Interviewer: The target is a bacterial PD(D/E)XK endonuclease domain-containing protein: MSNPKPRKKKRKSGIPTGNAGEYFVMGELLRRGFDAQLADRNTKNYDILVGLPSDKVLKKLQVKTVRSAPWYVKTASYSDDLAAQLTIFVLLGDEKAQKQVRYFITRNNEVARHVHHPQNWKNNGFMPLNAIKEYEDRWEIFAD

The starting nanobody, numbered sequentially, is: EVQLVESGGGLVQAGGSLRLSCVASGIDDDEFFMAWYRQPPGNERDWVATIVNDRIDYADSVKGRFTVSRDNAKNTLYLQMNSLEPEDTATYYCWDMLNKIWGQGTLVTVSS

Designer: Every structure and effect here comes from computation rather than measurement.

Interviewer: Does the E31Q, L98W design retain less predicted affinity than the start?

Designer: Yes, less. Binder E31 in CDR1 hydrogen-bonds to the target backbone at L129 and N130, while L98 in CDR3 rests against target H116 and P128. The variant has no reliable pose, so either the lost charge or the added bulk could be responsible.

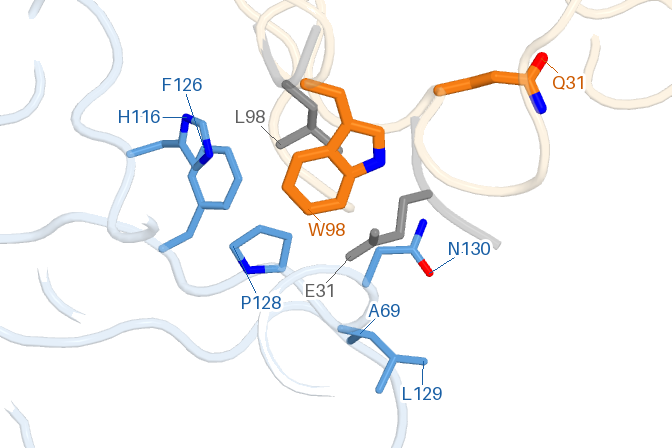
E31Q and L98W overlaid on the earlier pose near target H116, P128, L129 and N130, with old side chains gray, new ones orange and target residues blue. Only one of the repeated predictions is pictured each time, with dashes for its possible hydrogen bonds; the discussion ignores those that don't recur across predictions.

Interviewer: Is F33D with N53I a predicted upgrade or downgrade?

Designer: A downgrade, with no dependable pose. Binder F33 lies against target P70 and F126, a nonpolar patch that may resist a charge. In CDR2, isoleucine also cannot replace N53's side-chain hydrogen bonding, and N53 bonds to the target's A69 backbone.

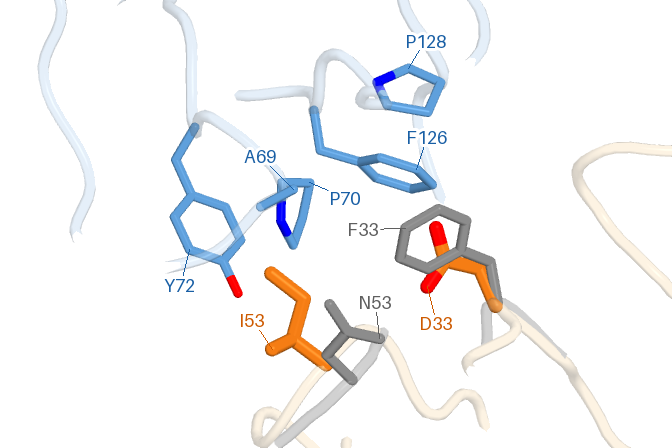
F33D and N53I overlaid on the earlier pose near target A69, P70 and F126.

Interviewer: If we introduce D28S and E31R, should we expect improvement?

Designer: No, expect a decline, and the binder's placement is uncertain. D28 only grazes target N130, so I suspect the charge reversal at 31, where an acid suits the backbone NH groups of L129 and N130.

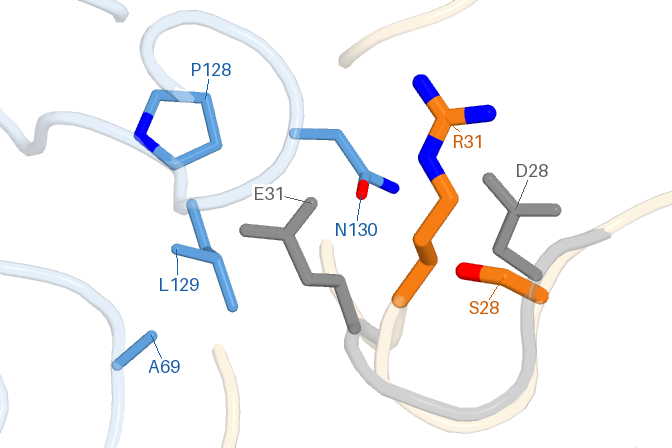
D28S and E31R overlaid on the earlier pose near target P128, L129 and N130.

Interviewer: Does D29T with N53G retain less predicted affinity?

Designer: No, it holds more and becomes the best design so far. Position 29 has no lasting contact either way. G53 gives up the bond to target A69 and only brushes P70 and Y72. The contacts don't explain the gain, though glycine might relax the CDR2 turn.

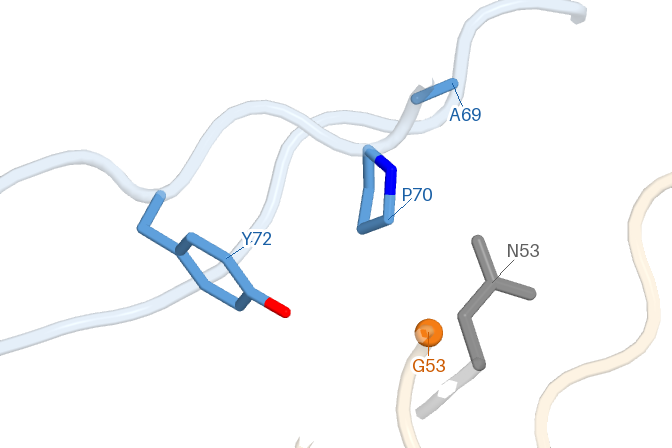
N53G beside target A69, P70 and Y72.

Interviewer: Building on that, is T50S, G53D and L98Q an upgrade or a downgrade?

Designer: A large predicted downgrade, without a trustworthy pose. The mutations alter T50, which hydrogen-bonds to target N120, put a charge beside target P70, and make L98's contact with H116 and P128 polar. Any could contribute.

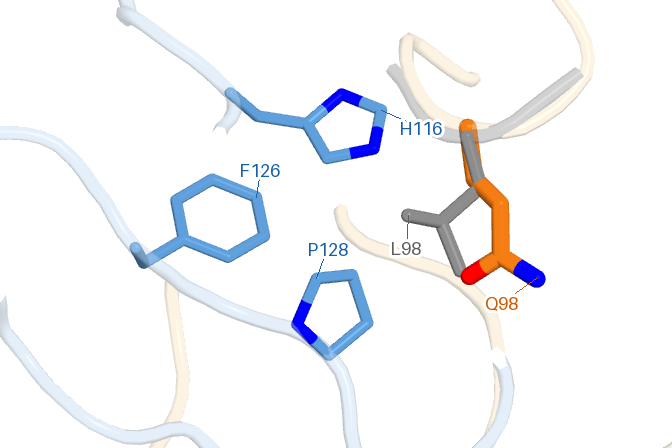
L98Q overlaid on the earlier pose near target H116, F126 and P128.

Interviewer: Should we expect G53T with R55I to help?

Designer: No, expect no meaningful change, so neither is kept. T53 meets target P70 and hydrogen-bonds to Y72. I55 covers Y72 as well as W121, which R55 already touches, and binder V52 reaches P118. But E31 loses its contacts with target P128 and L129, perhaps cancelling those gains.

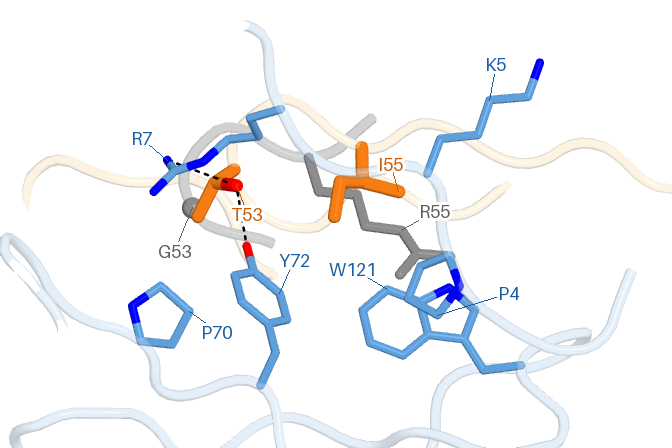
G53T and R55I beside target P70, Y72 and W121.

Interviewer: Does T29D, F33L and V52I retain less predicted affinity?

Designer: Yes, far less, and no pose is convincing. Binder V52 sits against target W121 and F126 with its backbone bonded to Y72, so a larger residue might crowd it. Leucine also reshapes F33's contact with P70 and F126. Position 29 has no stable contact to lose.

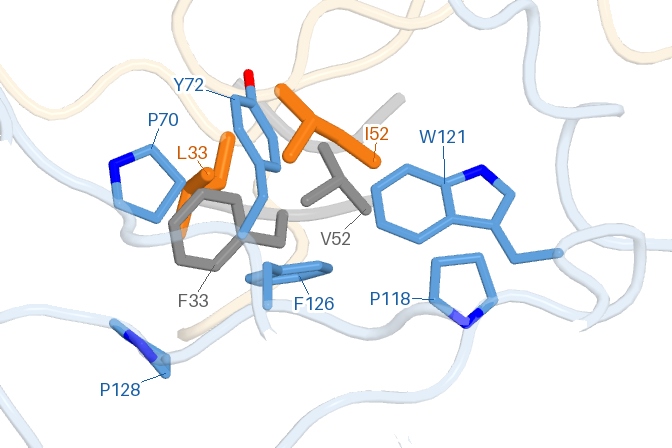
V52I and F33L beside target P70, Y72, W121 and F126.

Interviewer: Upgrade or downgrade for F33Y with L98W?

Designer: A steep predicted downgrade. Y33 keeps target P70 and F126 and adds P128. W98 keeps P128 but leaves H116 for N130 and A131. Two enlarged side chains now meet the same proline, which may crowd it.

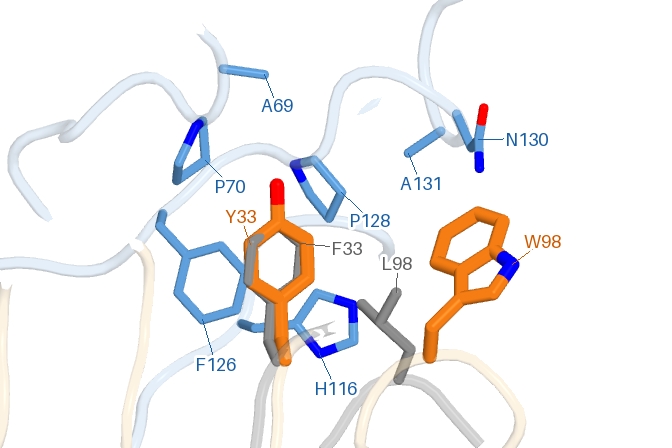
F33Y and L98W beside target P70, H116, F126, P128 and N130.

Interviewer: Should we expect D57S with M97L to improve things?

Designer: No, expect a large decline, with no settled pose. Binder D57 hydrogen-bonds to target W121, and serine may be too short to do so. M97 lies against target P118 and F126, where leucine is still hydrophobic but branched.

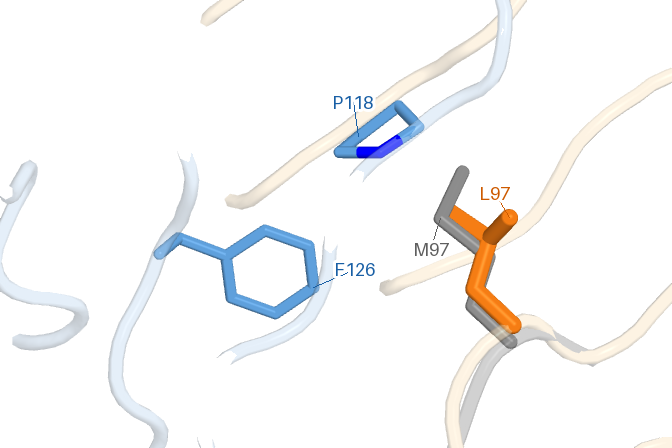
M97L overlaid on the earlier pose near target P118 and F126.

Interviewer: Does F33P with R55V retain less predicted affinity?

Designer: Yes, much less, and the pose is unresolved. Proline removes the ring facing target P70 and F126 and may distort the binder's backbone, while valine may not reach target W121 as arginine does.

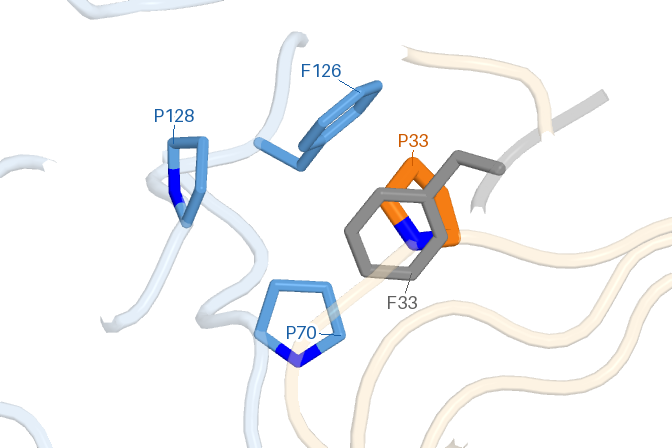
F33P beside target P70, F126 and P128.

Interviewer: Is R55S with L98I an upgrade or a downgrade?

Designer: A large downgrade in the prediction. S55 merely skims target Y72 and W121, losing R55's packing. I98 keeps H116 but trades P128 for F126, and binder E31 lets go of P128 and L129. The interface appears to loosen in two places.

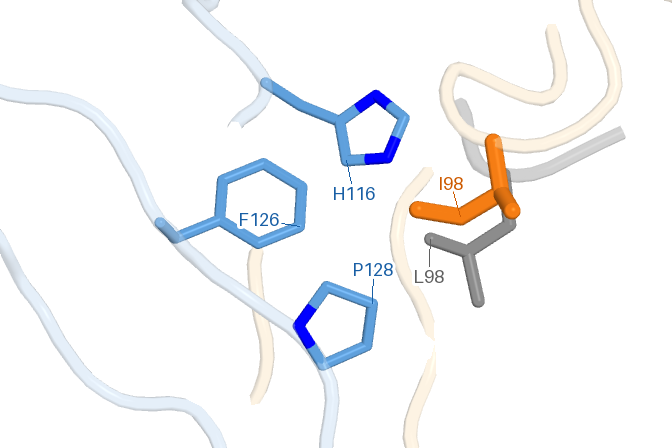
L98I beside target H116, F126 and P128.

Interviewer: Should we expect improvement from F33L with R55I?

Designer: No, expect a sharp decline, with no credible pose. R55I is tolerated alongside G53T, so suspicion falls on leucine fitting poorly against target P70 and F126, though it isn't tested alone.

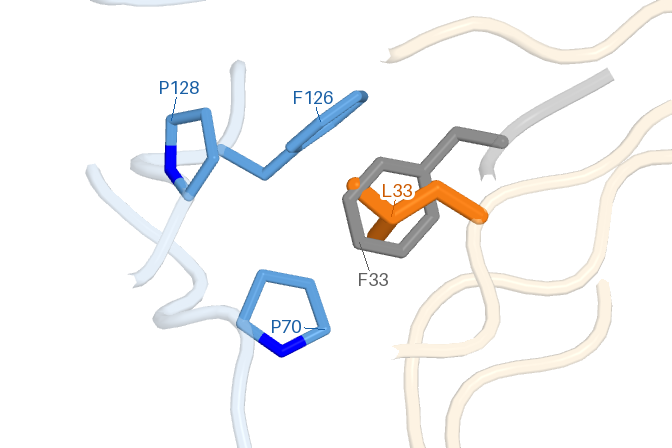
F33L beside target P70, F126 and P128.

Interviewer: Does D54R with M97L retain less predicted affinity?

Designer: No, it holds more, making it the best design so far. D54 only grazes target K10 and Y72, whereas R54 and its neighbour R55 both gain backbone hydrogen bonds with Y72. L97 keeps target P118 but loses F126. Better CDR2 alignment may explain the gain, and leucine's acceptance here suggests D57S caused the earlier decline.

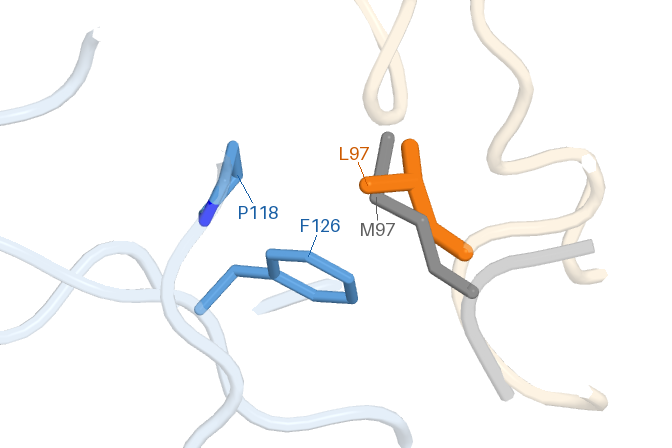
M97L beside target P118 and F126.

Interviewer: From there, is G53Y with R54G an upgrade or a downgrade?

Designer: A large predicted downgrade. Y53 leans on target P70 and binder W47 gains Q119, but G54 has no lasting contact, and positions 52, 54 and 55 all lose their backbone bonds with target Y72. R55's packing there goes too. The turn probably shifts out of alignment.

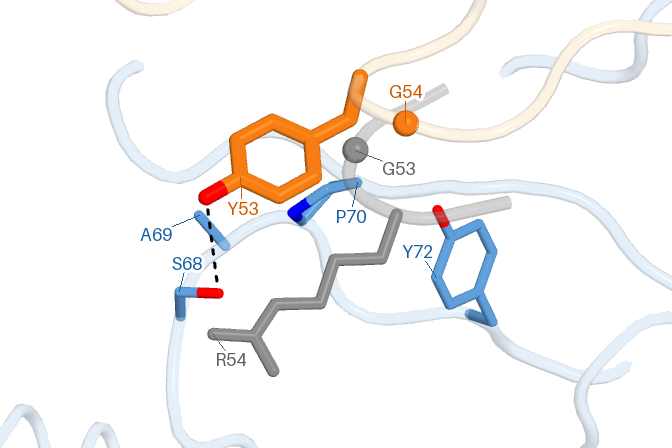
G53Y and R54G beside target A69, P70 and Y72.

Interviewer: If we introduce T29D, E31D and F33A, should we expect improvement?

Designer: Yes, improvement is expected, and all three are kept. D29 just reaches target N130. D31 preserves the bonds to the L129 and N130 backbone, though it loses other contacts with N130. A33 touches only F126, giving up P70 and P128, while binder V52 picks up P70 and D30 gains L129. Smaller residues may let the loops settle closer, but no single mutation can be credited.

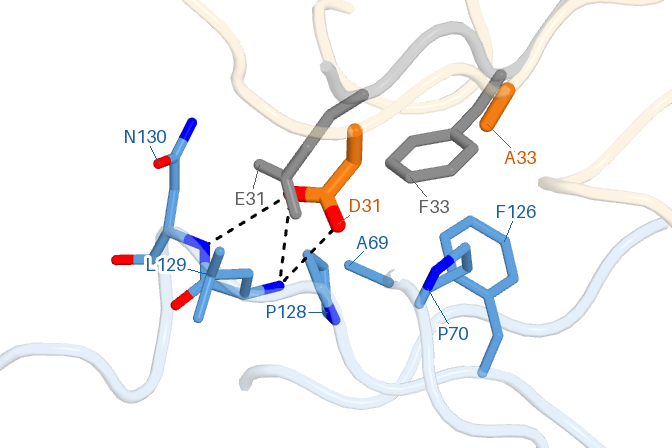
E31D and F33A beside target P70, F126, P128, L129 and N130.

Interviewer: Which design is best overall?

Designer: That last one, predicted to bind far better than the start, with a confident pose. It carries E31D, F33A, N53G, D54R and M97L, with position 29 back to aspartate: EVQLVESGGGLVQAGGSLRLSCVASGIDDDDFAMAWYRQPPGNERDWVATIVGRRIDYADSVKGRFTVSRDNAKNTLYLQMNSLEPEDTATYYCWDLLNKIWGQGTLVTVSS

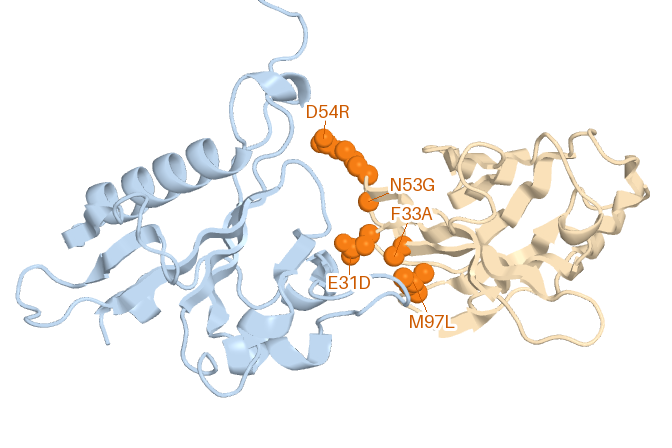
The final complex, target pale blue and binder pale orange, with side chains that differ from the start as orange spheres.

Interviewer: What does this target want from a binder?

Designer: The predictions favor an acid at binder 31 against the target's L129 and N130 backbone, with D30 pairing with target K133. They favor a CDR2 whose backbone bonds to target Y72, with valine at 52, glycine at 53 and arginine at 54, despite the like charge of target K12 nearby. Position 55 seems to need enough reach to cover target W121, to which binder D57 hydrogen-bonds.

Leucines at 97 and 98 suit the target's H116, P118, F126 and P128, while framework Y37 and W47 hold the loop around target Q119. Position 33 needs no ring, as alanine serves in the best design.

The predictions discourage losing the acid at 31 or 57, replacing L98, putting leucine at 33, or disturbing the bonds to target Y72. Since every design combines mutations, these preferences remain inferences.